# Side-chain replacements in an antibody Fv against a Rouxiella monooxygenase

The starting design was an antibody Fv that the model could not place with confidence on its target, antibiotic biosynthesis monooxygenase from Rouxiella aceris.

Target sequence: MEVRIVAPLTVKPEFVEEVTQTLLTIVAASREELGCLQYDLHREIGSSNSFIFYERWRSEEAVAQHEDTEHFKHFVSQLEGKLEKIEIKKMKVLA

Starting design: VH: QVQLVESGGGVVQPGRSLRLSCAASGFDVELYTMHWVRQAPGKGLEWVAIIIALVDTTYYADSVKGRFTISRDNSKNTLHLQMNSLRAEDTAIYYCARNYVEEKKSYNDYALGVWGQGTTVTVSS VL: QSVLTQPPSVSEAPRQRVTISCSGSSSKFGKLAINWYQQFPGKAPKLLIYYNNKRPSGVSDRFSGSKSGTSASLAISGLQSEDEAYYYCAAWDSSLNEMVFGGGTKLTVL

In silico complex, binder last:
């Protein structure tokens, strides 16, 4: 049913300003998708280059549709080579 | 130094399976879009499959769809191509390739900037 | 079967300039970013040009790319015998989620 995603990422220091713009752009585009319930970007407190996405999607199909959008494909292309680390944790609500 | 090294090629009979591996060094395979490209003897380049950076999204050439599976093992930093139901027309050198990334902003062109040396697959009875 | 068409071969004298063409359908070609690869016999391809006209670090400025209408070109100036190779154009078609290669062009330096 509803799928939640937590995606922490660490940006190479020399790309932080550029990547921040890319991250803000995907937030705006993702929020326009019918399957998107919530799409928030956070910067980790105490860090200049660590960010966390928190996302809520209506279904697994909604996540798959999001990953097939042009704005998501463009987002991925913009990030290649500019990250130190990323994790994507897809979750189901238990409580 | 960024490098790709393919392995797992060989001679197999039609209908059999083969698994190719591509060992990556100098970068994490999870963070980059990766491809398989093949070249039959005396022929041009043919794209086979892609796995998108950061996610598990994959796409395949029509000629291999349903038979081949691209995947990566992030813990071993390797890319794989599982090839099932092999046919004579799958005979080729198989190259592993990574997207070219430009330090300056780039466009979504999927140019292949890093290539392995290739591994040869021969499907013959 | 490629949606990108290249001549099978071209030849030109040393120190001269040669162009290799790559053409496609009028309905799609304008949206494609054209990449060019050089391949010597028995070797892996090497990226020469990306995004129509950009050169990766380490590629000689003797190589240049251009795109107009339904055609793209790779130009090689100051031809050297070491430029004898196969040259491929390629593009990602985002509407079909596939990469296509041209058939390749054999360059002979006479």
């Amino acid at each position: 049913m509803e799928v939640r995603i937590v995606a922490p990422l660490t940006v190479k220091p020399e790309f932080v300003e550029e990547v921040t713009q890319t991250l803000l752009t995907i937030v705006a585009a993702s929020r326009e998708e019918l399957g998107c319930l919530q799409y928030d970007l956070h910067r980790e407190i105490g860090s200049s280059n660590s960010f966390i996405f928190y996302e809520r999607w209506r279904s697994e199909e909604a996540v798959a549709q999001h990953e097939d959008t042009e704005h998501f494909k463009h987002f991925v292309s913009q990030l290649e080579g500019k990250l130190e680390k990323i994790e994507i944790k897809k979750m189901k609500v238990l409580a | 130094q960024v490098q790709l090294v393919e392995s797992g090629g060989g001679v197999v009979q039609p209908g059999r399976s083969l698994r190719l591996s591509c060992a990556a060094s100098g970068f994490d395979v999870e963070l980059y879009t990766m491809h398989w490209v093949r070249q039959a003897p005396g022929k041009g380049l043919e794209w086979v499959a892609i796995i998108i950076a950061l996610v598990d999204t994959t796409y395949y050439a029509d000629s291999v769809k349903g038979r081949f599976t691209i995947s990566r093992d992030n813990s071993k930093n390797t890319l794989h191509l599982q090839m099932n139901s092999l046919r004579a027309e799958d005979t080729a050198i198989y190259y592993c390739a990574r997207n070219y990334v430009e330090e300056k902003k780039s466009y979504n062109d999927y140019a292949l900037g890093v290539w392995g040396q290739g591994t040869t697959v021969t499907v013959s009875s | 079967q490629s949606v990108l068409t290249q001549p099978p071969s071209v030849s030109e004298a040393p120190r001269q300039r040669v162009t290799i063409s790559c053409s496609g359908s009028s309905s799609k070609f304008g949206k494609l970013a054209i990449n060019w690869y050089q391949q010597f016999p028995g070797k892996a391809p090497k990226l020469l040009i990306y995004y129509n006209n950009k050169r990766p670090s380490g590629v000689s400025d003797r190589f240049s790319g251009s795109k107009s209408g339904t055609s793209a070109s790779l130009a090689i100036s100051g031809l050297q015998s070491e430029d004898e190779a196969y040259y491929y154009c390629a593009a990602w078609d985002s509407s079909l989620n596939e990469m296509v290669f041209g058939g390749g062009t054999k360059l002979t330096v006479l």

All structures and outcomes here were predicted, and none was checked by experiment. Numbering is sequential along each chain, and antibody residues are marked heavy or light. Each variant was compared with the parent sequence, meaning the best design up to that point.

## Heavy N108D and light N97D

Heavy N108D with light N97D made binding far more likely in the model, and this variant became the parent sequence. A defined pose emerged, with heavy D108 in CDR-H3 hydrogen bonding to the helical target residues H74 and S77, and light D97 grazing target K73. Carboxylates plausibly suited this patch of hydrogen-bond donors, although neither replacement was tested alone.

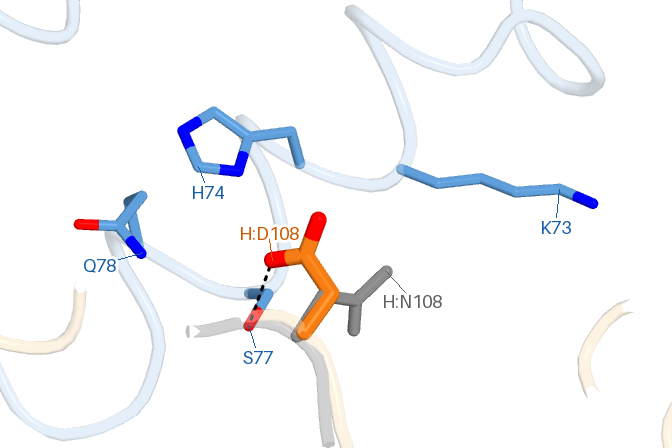
Heavy N108D beside target K73, H74, S77 and Q78, with the old side chain gray, the new one orange and target residues blue. Only one of the repeated predictions is pictured each time, with dashes for its possible hydrogen bonds; only those that persist from model to model count as bonds in the text.

## Heavy Y32N and N99D

With heavy Y32N and N99D, the Fv was predicted to be far less likely to bind. Heavy Y32 had rested against target G81, and heavy N99 had hydrogen bonded to target E80; now there was no reliable pose. Removing the ring, placing an acid beside a glutamate, or both may have been responsible.

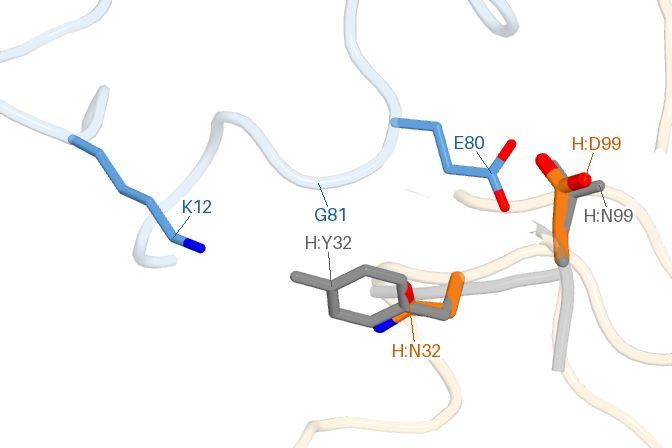
Heavy Y32N and N99D with target K12, E80 and G81.

## Heavy L31I and T33V

The replacements heavy L31I and T33V lowered the modelled likelihood of binding. Heavy I31 kept target L83, gave up target I86 and gained a backbone hydrogen bond with target G81. Heavy V33 retained its backbone bond to target E80 but lacked threonine's hydroxyl for the second bond, a plausible cost beside a carboxylate.

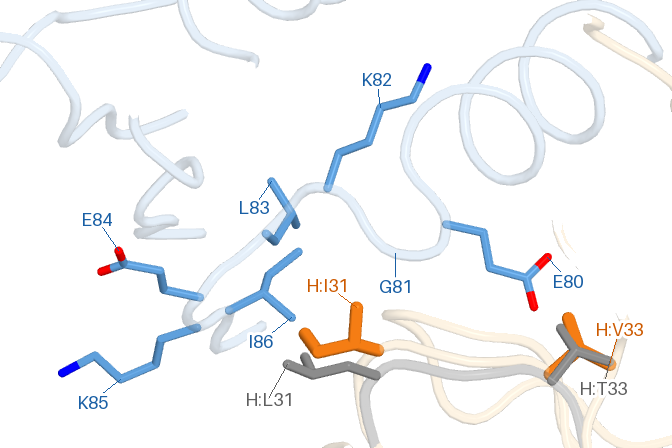
Heavy L31I and T33V along target residues E80 to I86.

## Heavy Y32D and L54V

The variant carrying heavy Y32D and L54V was less likely to bind, by the model. Heavy D32 traded packing against target G81 for a probably repulsive approach to target E80. In CDR-H2, heavy L54 had touched the hydrophobic target residues V76, L79 and L83, whereas the shorter valine met only target I86, leaving target V76 to heavy V55.

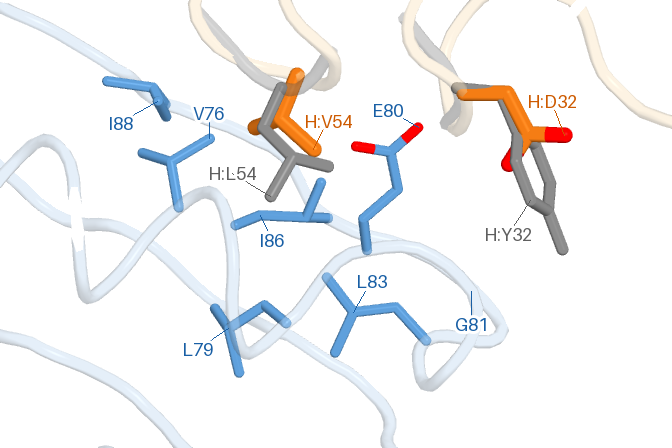
Heavy L54V and Y32D with target V76, L79, E80, G81, L83 and I86.

## Heavy T33S and K104R

Heavy T33S and K104R raised the predicted chance of binding, and both were carried forward. Serine preserved threonine's backbone and side-chain hydrogen bonds to target E80, while arginine, like lysine before it, only brushed target E18. These unchanged contacts did not explain the gain.

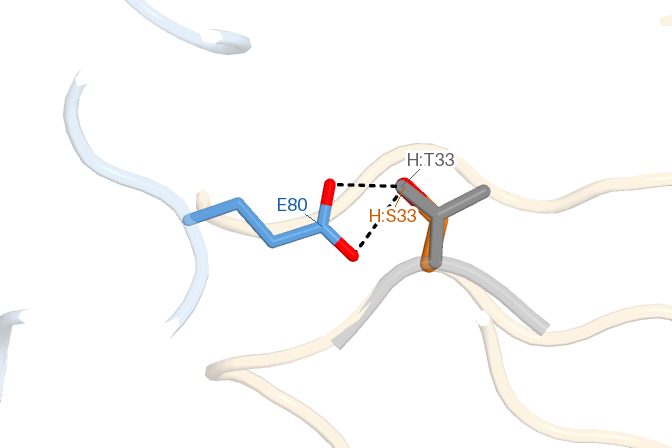
Heavy T33S beside target E80.

## Heavy L31F and S33A

After heavy L31F and S33A, the model judged binding far less likely. Heavy L31 had lain along target L83 to I86; phenylalanine covered only target L83 and E84, though its backbone bonded to target G81. Alanine removed the hydroxyl bond to target E80. The pose shifted, and heavy L54 lost target I86, perhaps through added bulk at one position and weaker anchoring at the other.

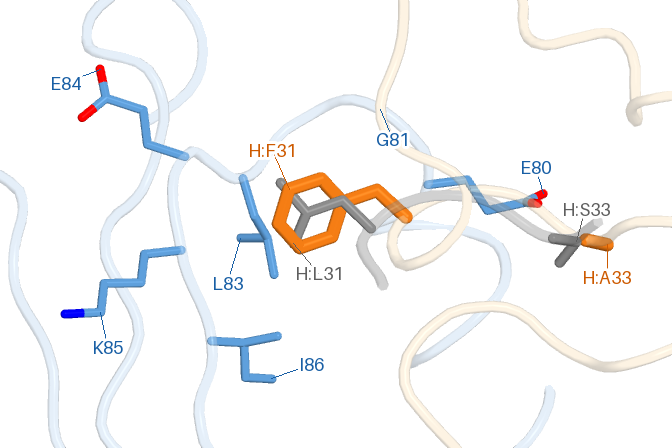
Heavy L31F and S33A with target E80, G81 and L83 to I86.

## Heavy A53M and E103D

Pairing heavy A53M with E103D left the Fv less likely to bind in the model. Methionine extended alanine's contact with target E80 to target V76 and L79, but heavy L54 lost target L79 and L83, suggesting that the neighbours competed for one surface. The shorter heavy D103 also gave up contact with target F15.

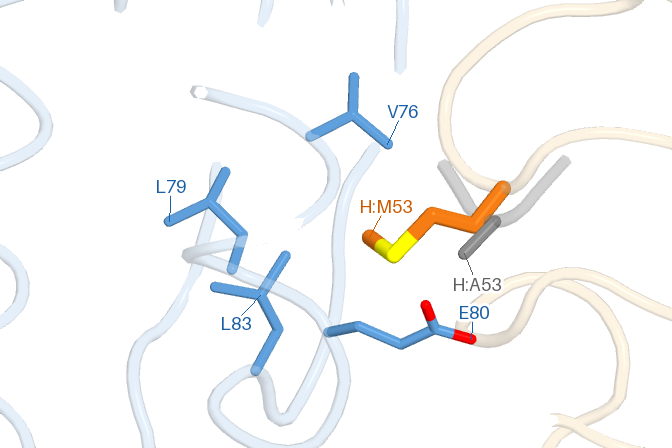
Heavy A53M with target V76, L79, E80 and L83.

## Heavy D108N and light D97S

For heavy D108N with light D97S, the computed likelihood of binding fell sharply. Heavy N108 merely skimmed target S77, where aspartate had hydrogen bonded to both target H74 and S77. Light S97 lost a faint contact with target K73. Since asparagine is about the size of aspartate, lost charge was a likelier cause than shape.

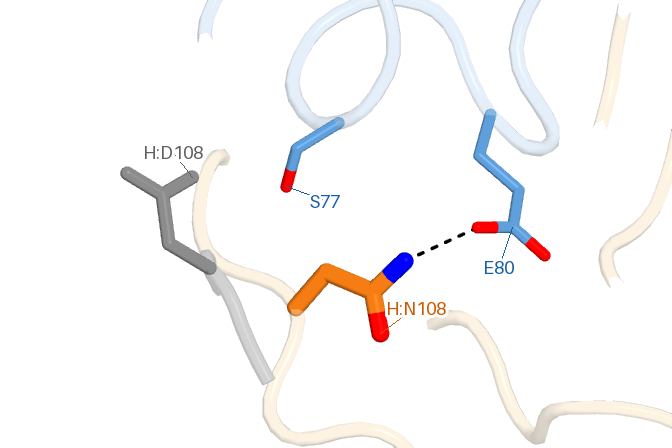
Heavy D108N near target S77 and E80, with the old binder laid onto the new pose.

## Heavy V55S and S106Y

Heavy V55S and S106Y gave a variant predicted to be less likely to bind. Heavy position 55 still touched target F72. Heavy S106, however, had hydrogen bonded to target Q78 and the backbone of target S77, and tyrosine found no lasting contact, possibly because of its size. A new salt bridge from heavy D56 to target K90 and a bond from heavy Y59 to target K73 came alongside lost hydrogen bonds at heavy S33 and D108.

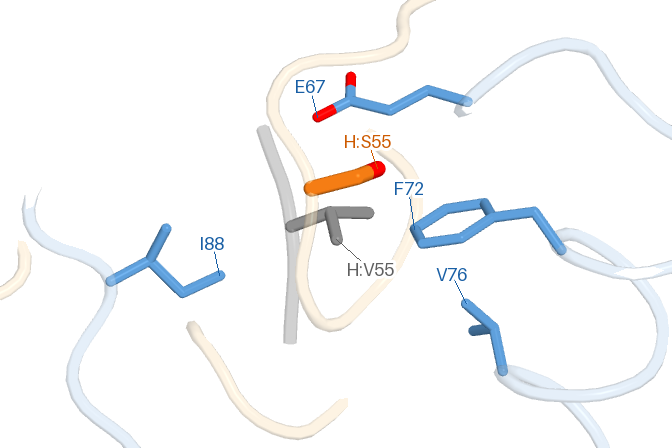
Heavy V55S with target E67, F72, V76 and I88.

## Heavy D28N and D108T

With heavy D28N and D108T, binding became less likely, by the model. Heavy position 28 remained at the fringe of target E84. Heavy T108 lost aspartate's bonds to target H74 and S77 and only grazed the latter, again suggesting a preference for a carboxylate in this parent sequence.

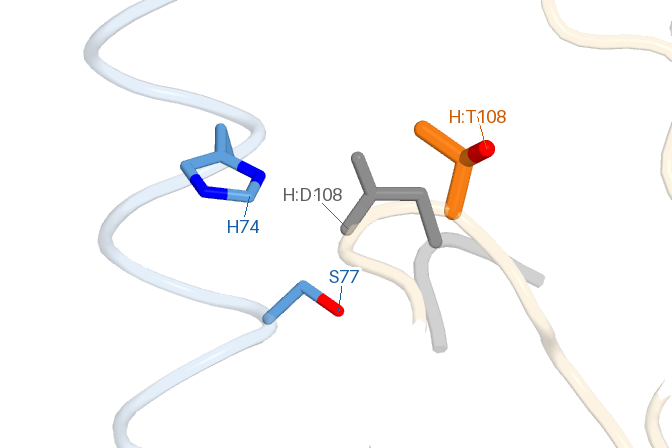
Heavy D108T beside target H74 and S77.

## Heavy L54N and V101P

Introducing heavy L54N and V101P reduced the predicted chance of binding. Asparagine kept target L83 and I86 but lost target L79, and proline lost valine's packing against target E80. Heavy I52 and V55 picked up target V76. An amide may have been costly among hydrophobic side chains, or proline may have constrained CDR-H3.

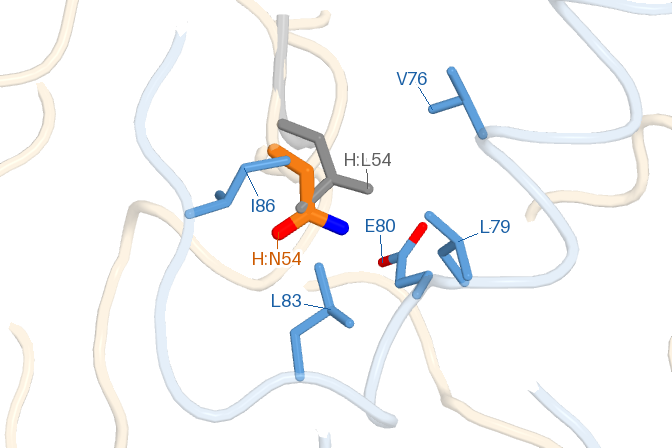
Heavy L54N with target V76, L79, E80, L83 and I86.

## Heavy L54T and Y110L

Heavy L54T and Y110L left the modelled likelihood of binding about unchanged, and the parent sequence was retained. Threonine kept target I86 and exchanged target L79 and L83 for I88. Heavy position 110 moved its slight contact from target E80 to S77. Heavy Y107 gained target K73, but heavy D108 lost its hydrogen bonds and light D97 approached the like-charged target D68. The contacts did not explain why this was tolerated.

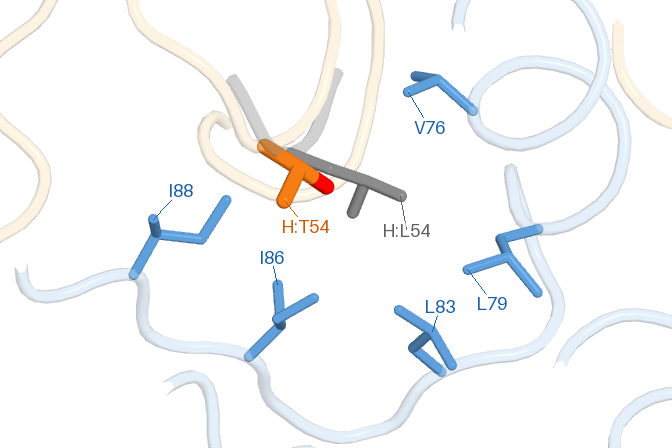
Heavy L54T with target V76, L79, L83, I86 and I88.

## Heavy L54F and Y100H

The variant with heavy L54F and Y100H was far more likely to bind, by the model, and became the parent sequence. Phenylalanine kept leucine's contacts with target L79, L83 and I86 and added target V76 and E80. Its broad ring probably filled the hydrophobic surface between helix and strand more completely. Heavy position 100 had no consistent contact before or after, though an indirect contribution remained possible.

CDR-H3 also changed its grip. Heavy R104 formed a salt bridge with target E80 and packed against target S77, and heavy Y107 met target E70, while heavy D108 released target H74 and S77.

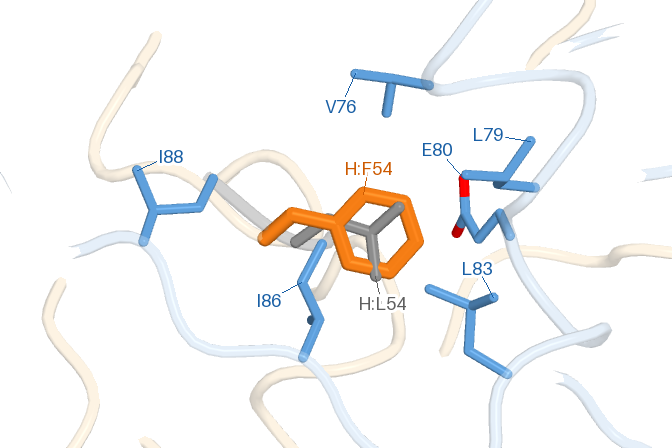
Heavy L54F with target V76, L79, E80, L83 and I86.

## Heavy L31R and S33N

Heavy L31R together with S33N made predicted binding far less likely. Leucine had packed against target E84 and K85, and serine had bonded to target E80, but the variant could not be placed confidently. Either larger side chain may have obstructed the close approach of CDR-H1.

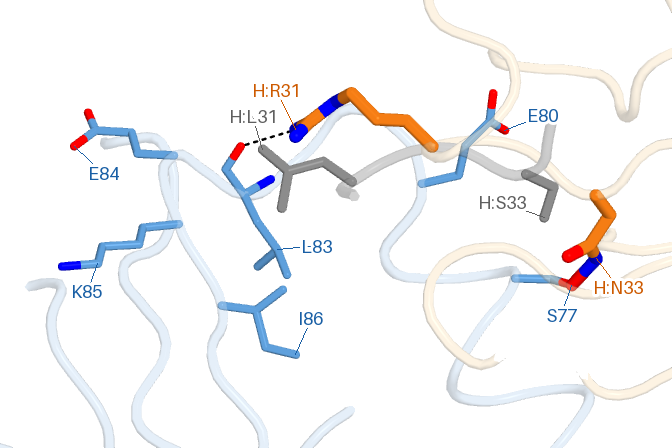
Heavy L31R and S33N with target S77, E80 and L83 to I86.

## Heavy E30N and V55S

The model rated the heavy E30N and V55S variant less likely to bind. Heavy N30 turned a marginal contact with target I86 into a hydrogen bond to its backbone, and heavy L31 gained target L83. Heavy S55, however, lost valine's packing against target F72, which may have outweighed those gains.

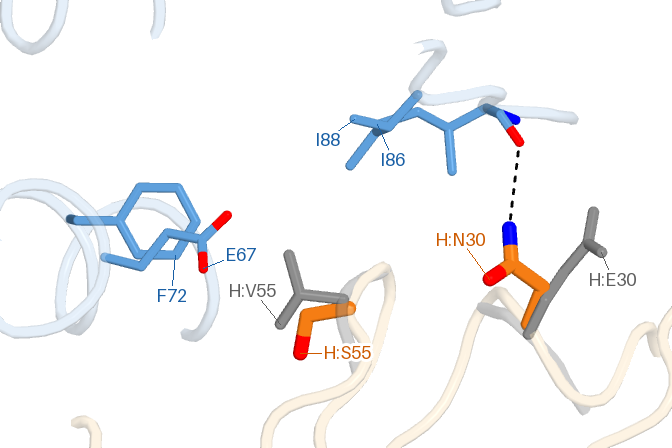
Heavy V55S and E30N with target E67, F72, I86 and I88.

## Heavy S33R and Y107G

Following heavy S33R and Y107G, the computed chance of binding dropped steeply. Arginine replaced serine's side-chain hydrogen bond to target E80 with a salt bridge, but heavy F54 and N99 lost their contacts with that glutamate, suggesting crowding. Glycine removed a tyrosine that had hydrogen bonded to target E70 and packed against target E70 and K73. New contacts from heavy I52, V55 and Y59 did not compensate.

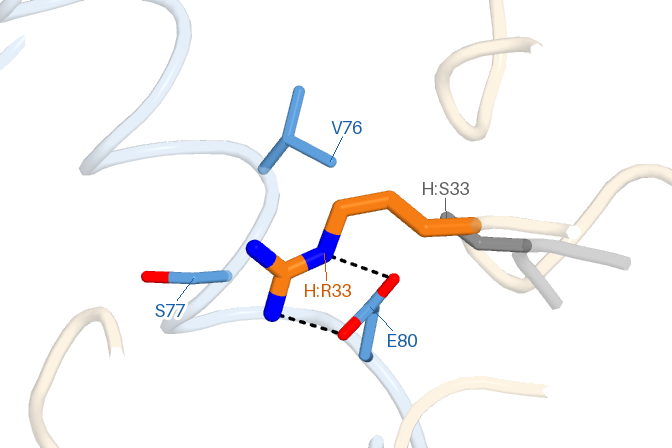
Heavy S33R with target V76, S77 and E80.

## The final design and what the predictions favored

The best design was the variant that introduced heavy L54F and Y100H, which also carried heavy T33S, K104R and N108D and light N97D. It had a confidently modelled interface and was predicted to be far more likely to bind than the start.

Final design: VH: QVQLVESGGGVVQPGRSLRLSCAASGFDVELYSMHWVRQAPGKGLEWVAIIIAFVDTTYYADSVKGRFTISRDNSKNTLHLQMNSLRAEDTAIYYCARNHVEERKSYDDYALGVWGQGTTVTVSS VL: QSVLTQPPSVSEAPRQRVTISCSGSSSKFGKLAINWYQQFPGKAPKLLIYYNNKRPSGVSDRFSGSKSGTSASLAISGLQSEDEAYYYCAAWDSSLDEMVFGGGTKLTVL

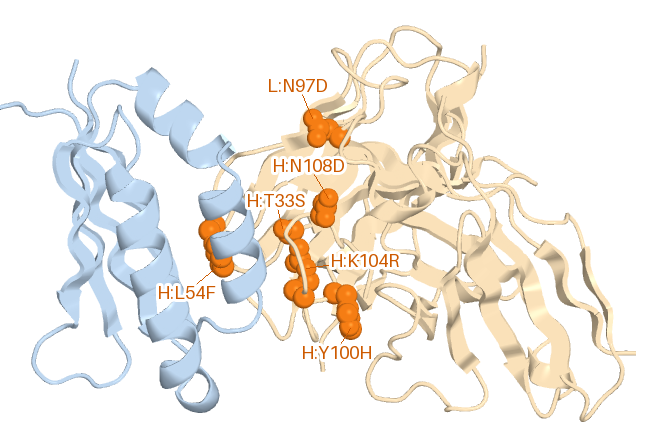
The whole final complex, with the target pale blue, the binder pale orange and side chains that differ from the start as orange spheres.

Because replacements came in pairs, preferences at single positions remained inferences. The predictions favored a heavy-chain interface surrounding target E80, with a small hydroxyl at heavy 33, an amide at heavy 99, arginine at heavy 104, and compact packing from heavy A53 and V101. Beside this, they favored phenylalanine at heavy 54 across target V76, L79, L83 and I86. The edges were held by heavy L31 on target E84 and K85, heavy Y32 on target G81, heavy V55 on target F72, and heavy Y107 on target E70 and K73. Aspartates at heavy 108 and light 97 were favored as a pair earlier, although neither was a main contact in the final pose.

The predictions went against variants that put acids near target E80, added bulk at heavy 31, 33 or 53, removed the hydroxyl at heavy 33, placed serine at heavy 55, or stripped the rings from heavy 32 or 107.